# Antibody replacements at the surface of major cold shock protein

## The starting interface

The starting design was an antibody Fv that sat across the strands and neighbouring loops of its target, major cold shock protein. All structures and outcomes here were computed by a structural model, so they are plausible but have not been measured.

Target sequence: MAVGTVKWFNAEKGYGFIAPEDNSADVFVHFSAIQGNGFKELQENDRVEFETQDGPKGLQAANVTKL

Starting design: VH: QVQLVQSGAEVKKPGASVKVSCKASGYTFTDYSINWMRQAPGQGLEWMGWILPSSGKTTYADKFQGRVTFTLDTSISTAYMELSRLRSDDTAVYYCARRDIETYGGFAYWGQGTLVTVSS VL: DVVMTQSPLSLPVTLGQPASISCRSSQSLLLTPSYTLLHWYLQKPGQSPQLLIYLASNRASGVPDRFSGSGSGTDFTLKISRVEAEDVGVYYCMQALQDPDTFGQGTKLEIK

Predicted starting complex, target first:
């Protein structure tokens, strides 16, 4: 599990990027990776916990939870 | 099976309004935006804007701002596009399409199109 | 707005020969170094557009492998290695990086 801050998220397109706290490369996030009830979207500057997985173009976030 | 089914062709006079429906099935309607495009005879595709069913938020292309309204009836998984003050150059096929997450913002699913003819 | 420019606008091709369509954007379409938000569509006569290529180079489901896309940043190419009769129609590139989404003018592919 890693922690990061949502750099941006586009709710209409269903994706965005997380900036990890350890200053590693930004991680792509689909809305489908977001855990919890209600709207599956993120806001700029939300603090999140997440895992990384292989995606079509590299690593992407999984099991994303707002903190 | 994701499917978008549009209302039938319409013939209108200049100055009238038209309302085109787009009924969605095969997915969770509130998870994806519905985008609207049009195509005049012999012309290319023109993006008109989108509506996000989860919030009701809309974006309209500048060309159509003030004349187009997108609405929803989530109880029947249906999106609507209403275009007012019609002119003869609004004659086109109007399409709805779902913004697709799997293709990173592409449109993998389109309605069959609705011909709107504006003539006096 | 991001301007998408296609060339050629009309493309007559002999059956079985290759075809190549160019698309240029007025701005970079890189979302990240790995993700380029450029998609290609084919509209066959009398039909709705169908997605062919997404992220510049990935074939959509059911698209034959004779279709390929390449490019990044601002210059993109769609290639058909051997044109078949069913490939007739109008090809559009589209950027999905910024609102408003914008399409190229279209390239009409014809057999002859």
């Amino acid at each position: 599990m890693a922690v990061g801050t949502v750099k941006w998220f586009n709710a209409e397109k269903g994706y965005g990027f997380i900036a990890p706290e350890d200053n590693s490369a930004d991680v792509f996030v689909h809305f489908s990776a977001i855990q919890g009830n209600g709207f599956k979207e993120l806001q700029e500057n939300d603090r999140v916990e997440f895992e990384t997985q292989d995606g079509p173009k590299g690593l992407q976030a999984a099991n994303v939870t707002k903190l | 099976q994701v499917q978008l089914v549009q209302s039938g062709a319409e013939v209108k006079k200049p100055g009238a309004s038209v309302k085109v429906s787009c009924k969605a099935s095969g997915y969770t309607f509130t998870d994806y935006s519905i985008n609207w495009m049009r195509q005049a005879p012999g012309q290319g595709l023109e993006w008109m804007g989108w509506i996000l069913p989860s919030s009701g938020k809309t974006t309209y292309a500048d060309k159509f701002q003030g004349r187009v309204t997108f609405t929803l009836d989530t109880s029947i998984s249906t999106a609507y596009m209403e275009l007012s003050r019609l002119r003869s150059d609004d004659t086109a096929v109007y399409y709805c399409a779902r913004r697709d997450i799997e293709t990173y913002g592409g449109f993998a699913y389109w309605g069959q199109g609705t011909l709107v003819t504006v003539s006096s | 707005d991001v301007v998408m420019t296609q060339s050629p606008l009309s493309l007559p091709v002999t059956l079985g020969q290759p075809a190549s369509i160019s698309c240029r954007s007025s701005q970079s379409l890189l979302l990240t170094p790995s993700y380029t938000l450029l998609h290609w569509y084919l509209q066959k006569p009398g039909q709705s557009p169908q997605l062919l290529i997404y992220l510049a180079s990935n074939r959509a489901s059911g698209v034959p492998d004779r279709f390929s896309g390449s490019g990044s940043g601002t210059d993109f190419t769609l290639k058909i290695s051997r044109v078949e009769a069913e490939d007739v129609g109008v090809y559009y590139c589209m950027q999905a990086l910024q609102d408003p989404d914008t399409f190229g003018q279209g390239t009409k592919l014809e057999i002859k």

Numbering is sequential along each chain and follows no antibody scheme.

Heavy-chain S33, N35, W50 and R99 surrounded target E12, with R99 forming a salt bridge, while light-chain D101 paired with target K13. Light-chain CDR-L1 covered the aromatic target residues W8, Y15, F17 and F28. Heavy-chain CDR-H3 reached target H30 and F31, and light-chain S34, Y35 and L55 met target K57.

## CDR-H3 and the target's E12–K13 loop

Trial 1 combined heavy-chain R99I + light-chain A96D and was predicted to impair binding. The arginine had paired with target E12, and the alanine's backbone had hydrogen-bonded to target K13. The variant could not be placed reliably, so its contacts were unknown. Losing the salt bridge was a plausible cost, but neither replacement was tested alone.

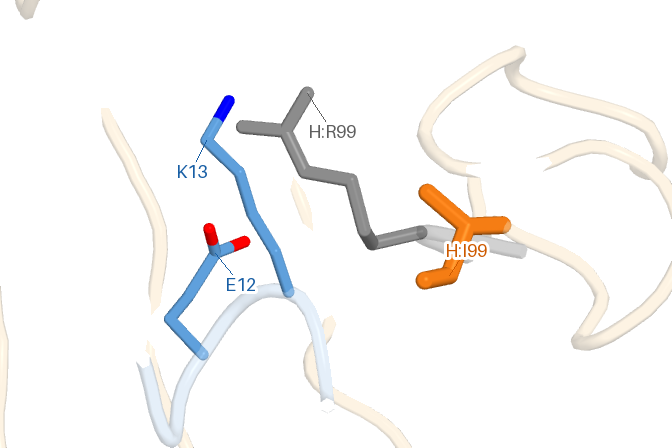
Heavy-chain R99I near target E12 and K13, with the variant laid onto the earlier pose, the old side chain gray, the new one orange and target residues blue. These views use one predicted model apiece and draw its polar contacts as dashes; the description keeps to bonds found in a majority of the models.

Trial 2, heavy-chain R99Y + Y104V, was far less likely to bind, by the model. Tyrosine could not supply the charge that had faced target E12, and valine lacked the broad ring that had rested on target F28, H30 and P56. Either loss may have mattered, though no dependable pose emerged to show it.

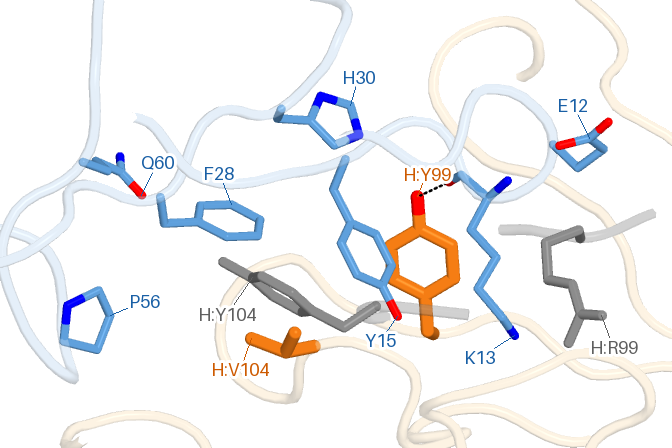
Heavy-chain R99Y + Y104V with target E12, K13, F28, H30 and P56.

In trial 3, heavy-chain N35I + L52I left predicted binding about the same. Heavy-chain position 35 lost its hydrogen bond to target E12, while position 52 went from grazing target A11 to lying against E12 and F39. Heavy-chain S33 also gained a bond to the backbone of target E12. Gains and losses may have cancelled, and the starting design remained the baseline.

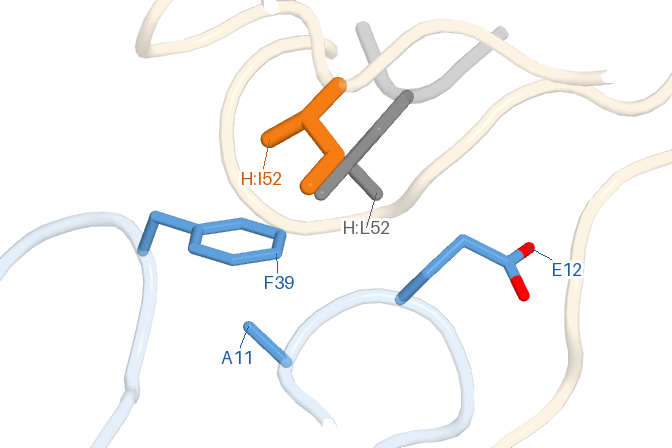
Heavy-chain L52I beside target A11, E12 and F39.

## The target's aromatic face and H30

Trial 4 introduced heavy-chain I101D + light-chain L31I, which was predicted to improve binding and became the baseline. The heavy-chain isoleucine had touched target G14, H30 and F31; aspartate instead hydrogen-bonded to H30, whose ring can donate a bond to a carboxylate. Light-chain I31 kept only target F17 of the leucine's aromatic partners, but the pose shifted, bringing light-chain L97 against target W8 and light-chain Y35 against target G58. A polar partner for the histidine may have helped, although the credit could not be divided.

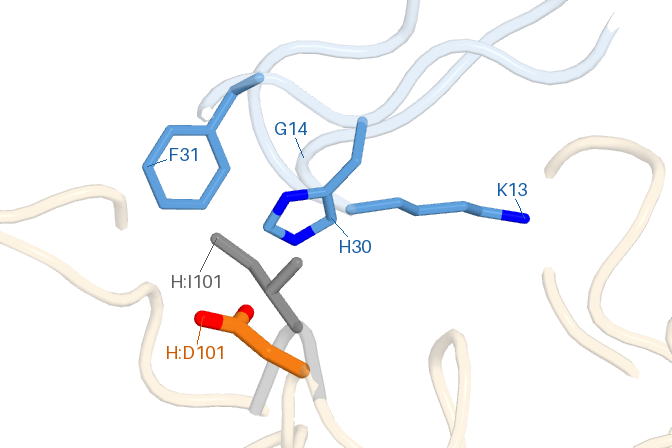
Heavy-chain I101D with target K13, G14, H30 and F31.

Heavy-chain Y104D, in trial 5, was predicted to impair binding. The tyrosine had lain against target F28 and K57. Aspartate still touched F28 and formed a salt bridge with K57, but light-chain S34 and Y35 lost their hydrogen bonds to the backbone of that target loop. The new charge pair apparently did not make up for the ring and the neighbouring bonds.

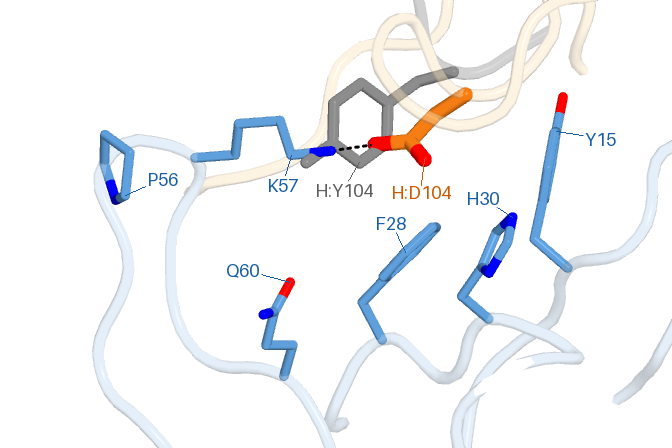
Heavy-chain Y104D near target F28, H30, P56 and K57.

Trial 6, light-chain L37H + L55Y, made the design much less likely to bind, by the model. The leucines had contacted target Y15 and K57, respectively. The model found no reliable placement afterwards, so a poor fit of the more polar, rigid rings was only a possible explanation.

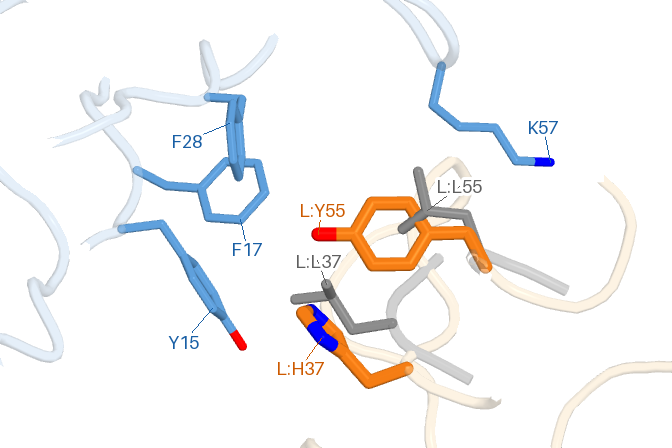
Light-chain L37H + L55Y with target Y15, F17, F28 and K57.

In trial 7, heavy-chain D101R was predicted to improve binding, and it was carried forward. Where aspartate had engaged only target H30, arginine lay along target E12, K13, G14, F31 and F39 and hydrogen-bonded to the backbones of A11 and K40. Its own backbone bonded to target H30. Both charged residues had found hydrogen bonds here, so the advantage probably came from arginine's reach and its ability to donate bonds to backbone carbonyls.

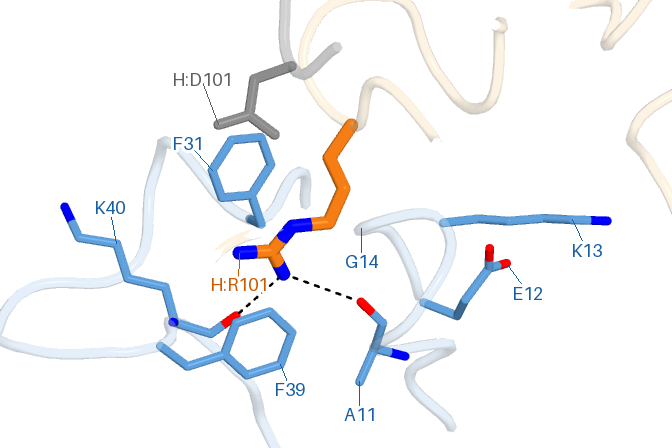
Heavy-chain D101R among target A11, E12, K13, G14, F31, F39 and K40, with the old binder laid onto the new pose.

Trial 8 made the replacement light-chain L37Y and was less likely to bind, by the model. Tyrosine touched target Y15 as leucine had, and the backbone of light-chain L97 gained a hydrogen bond to the same residue. These contacts did not explain the decline.

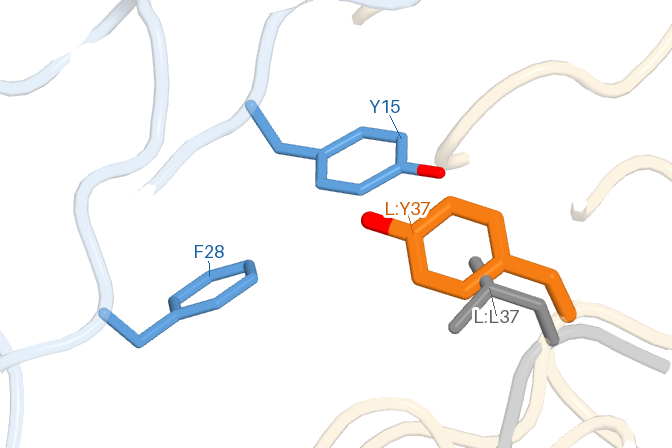
Light-chain L37Y beside target Y15 and F28.

## CDR-H3 and the edges at target F39 and K57

Trial 9 paired heavy-chain G105W + light-chain N58L and was predicted to impair binding severely. The original residues had only skimmed target K13 and K57, respectively, and the variant had no trustworthy pose. Tryptophan in place of glycine could have crowded or reshaped CDR-H3, but the light-chain replacement could also have contributed.

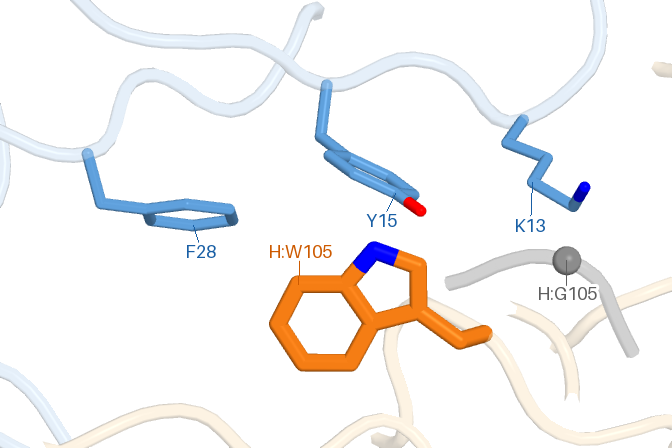
Heavy-chain G105W near target K13, Y15 and F28.

With heavy-chain S54Y + light-chain N58W, trial 10 was more likely to bind, by the model, and both replacements entered the baseline. The small polar residues had scarcely reached the target. Now the tyrosine rested on target F39, and the tryptophan covered target P56 and K57. Aromatic rings offer broad surfaces to phenylalanine, proline and the hydrocarbon stretch of lysine, so either edge, or both, may have supplied the gain.

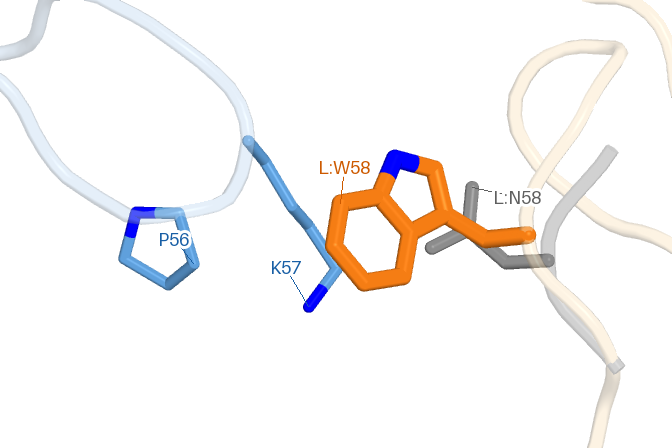
Light-chain N58W beside target P56 and K57.

Trial 11, heavy-chain G105E, was predicted to impair binding greatly. Unlike glycine, glutamate pressed against target K13 and Y15 and hydrogen-bonded to target H30. However, heavy-chain R101 lost its contacts with target E12, K13 and G14. Together with the tryptophan trial, this suggested that a sizeable side chain here disturbed more useful contacts than it added.

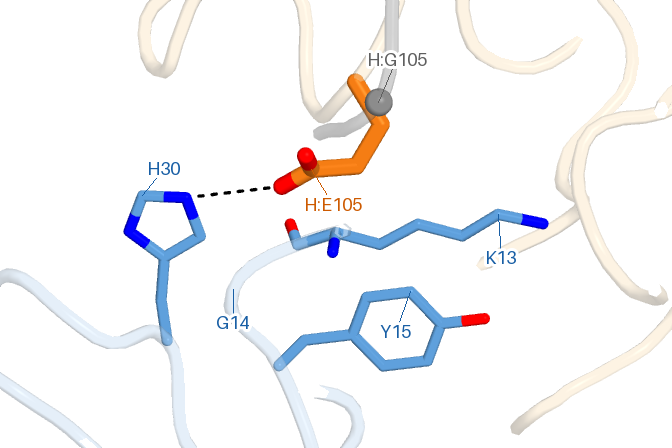
Heavy-chain G105E with target K13, G14, Y15 and H30.

Heavy-chain E102F, in trial 12, left the design far less likely to bind, by the model. Glutamate had leaned on target F31, whereas phenylalanine merely brushed target Q60 in a shifted pose. Heavy-chain R99 and R101 both lost their packing against target E12. An aromatic neighbour had not guaranteed ring stacking, and the wider rearrangement was the likely cost.

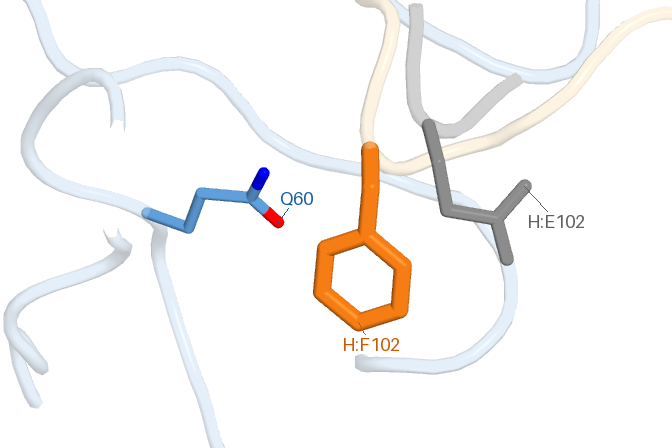
Heavy-chain E102F near target Q60, with the old binder laid onto the new pose.

## CDR-H1, CDR-L1 and neighbouring loops

Trial 13 tested heavy-chain N35H, which was predicted to impair binding. Histidine preserved the hydrogen bond to target E12, but light-chain D99 lost a salt bridge to target K13, and light-chain A96 lost a backbone bond to target Y15. Since isoleucine had been tolerated in a pair without bonding to target E12, the ring's shape may have mattered more than the bond.

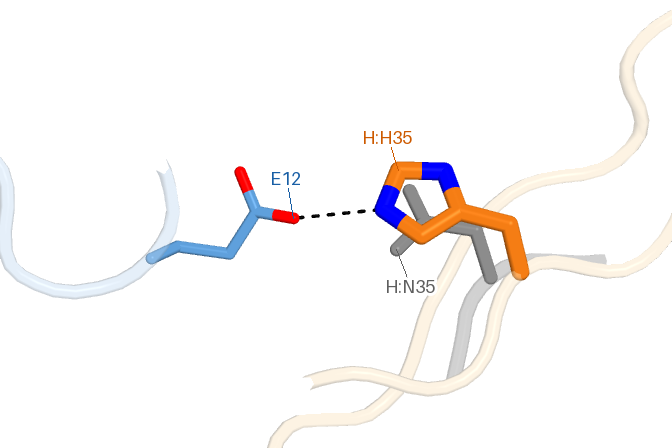
Heavy-chain N35H beside target E12.

In trial 14, heavy-chain T30S + light-chain I31T was less likely to bind, by the model. Heavy-chain position 30 stayed at the fringe of target F39. Light-chain I31 had by then been touching target W8, Y15, F17 and F28, while threonine held no consistent contact and the pose moved. Lost hydrophobic cover seemed the likelier cause, though it was not isolated.

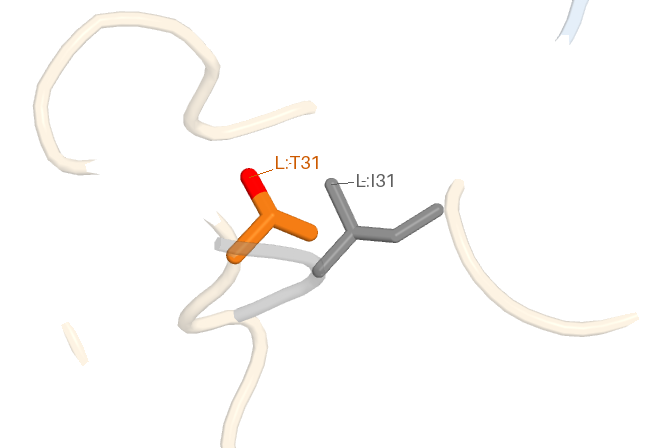
Light-chain I31T, with the old binder laid onto the new pose and no target residue close enough to draw.

Trial 15, heavy-chain R99Y + light-chain S34D, was predicted to impair binding sharply. Tyrosine gave up the salt bridge to target E12 and bonded to target H30 and the K13 backbone, while the aspartate stayed peripheral, as serine had been. The pose shifted, and heavy-chain S33 and N35 also lost their bonds to target E12. The new contacts apparently could not replace the network around that glutamate.

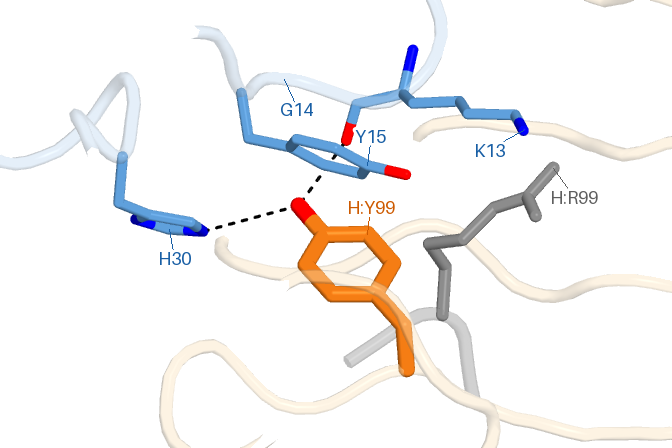
Heavy-chain R99Y with target K13, G14, Y15 and H30, the old binder laid onto the new pose.

Heavy-chain Y54M made trial 16 much less likely to bind, by the model. Methionine still touched target F39, but the pose changed and heavy-chain R99 and R101 no longer lay against target E12. A flat, rigid ring may have steadied this edge better than a flexible chain.

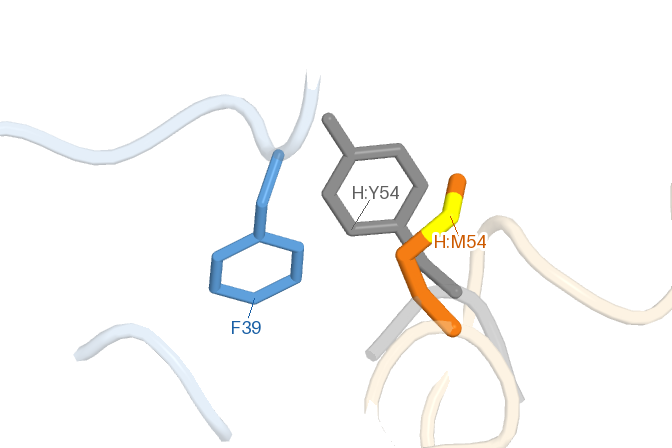
Heavy-chain Y54M beside target F39, with the old binder laid onto the new pose.

Trial 17, light-chain S34G, was predicted to improve binding and was kept. Serine had made only glancing contact with target K57, G58 and L59, and glycine just grazed K57. The contacts did not account for the gain, though glycine's backbone freedom may have eased the fit of CDR-L1.

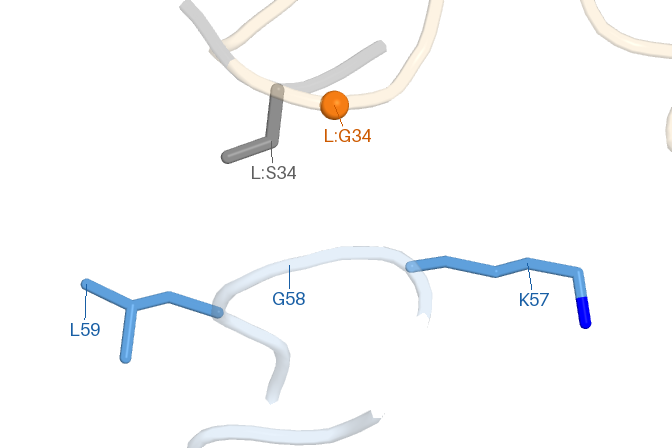
Light-chain S34G near target K57, G58 and L59.

## The whole interface

The best design came from trial 17 and carried heavy-chain S54Y + I101R and light-chain L31I + S34G + N58W. By the model, it was far more likely to bind than the starting design, and its interface was predicted with confidence.

Final design: VH: QVQLVQSGAEVKKPGASVKVSCKASGYTFTDYSINWMRQAPGQGLEWMGWILPYSGKTTYADKFQGRVTFTLDTSISTAYMELSRLRSDDTAVYYCARRDRETYGGFAYWGQGTLVTVSS VL: DVVMTQSPLSLPVTLGQPASISCRSSQSLLITPGYTLLHWYLQKPGQSPQLLIYLASWRASGVPDRFSGSGSGTDFTLKISRVEAEDVGVYYCMQALQDPDTFGQGTKLEIK

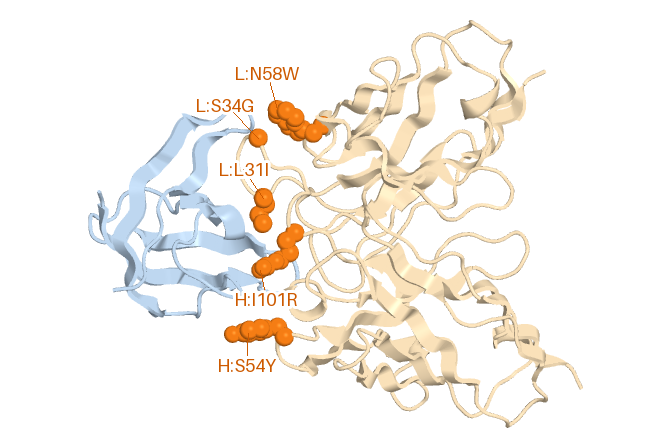
The final complex, with the target pale blue, the binder pale orange and side chains that differ from the start as orange spheres.

At the centre, the predictions favored arginine at heavy-chain 99, paired with target E12 and supported by heavy-chain S33, N35 and W50. Every variant lacking it fared worse, although each carried a second replacement. They also favored arginine at heavy-chain 101, long enough to reach the target backbone. Acidic light-chain D99 and D101, never varied, complemented target K13.

Over the aromatic face, the preferred designs had aliphatic side chains at light-chain 31 and 37 and tyrosine at heavy-chain 104. At the edges they had rings: heavy-chain Y54 against target F39 and, with less direct evidence, light-chain W58 against target P56 and K57. Glycine was favored at heavy-chain 105 and light-chain 34.

The predictions argued against rings at light-chain 37, histidine at heavy-chain 35 and phenylalanine at heavy-chain 102, and more broadly against gaining a local contact at the expense of the network around target E12 and K13.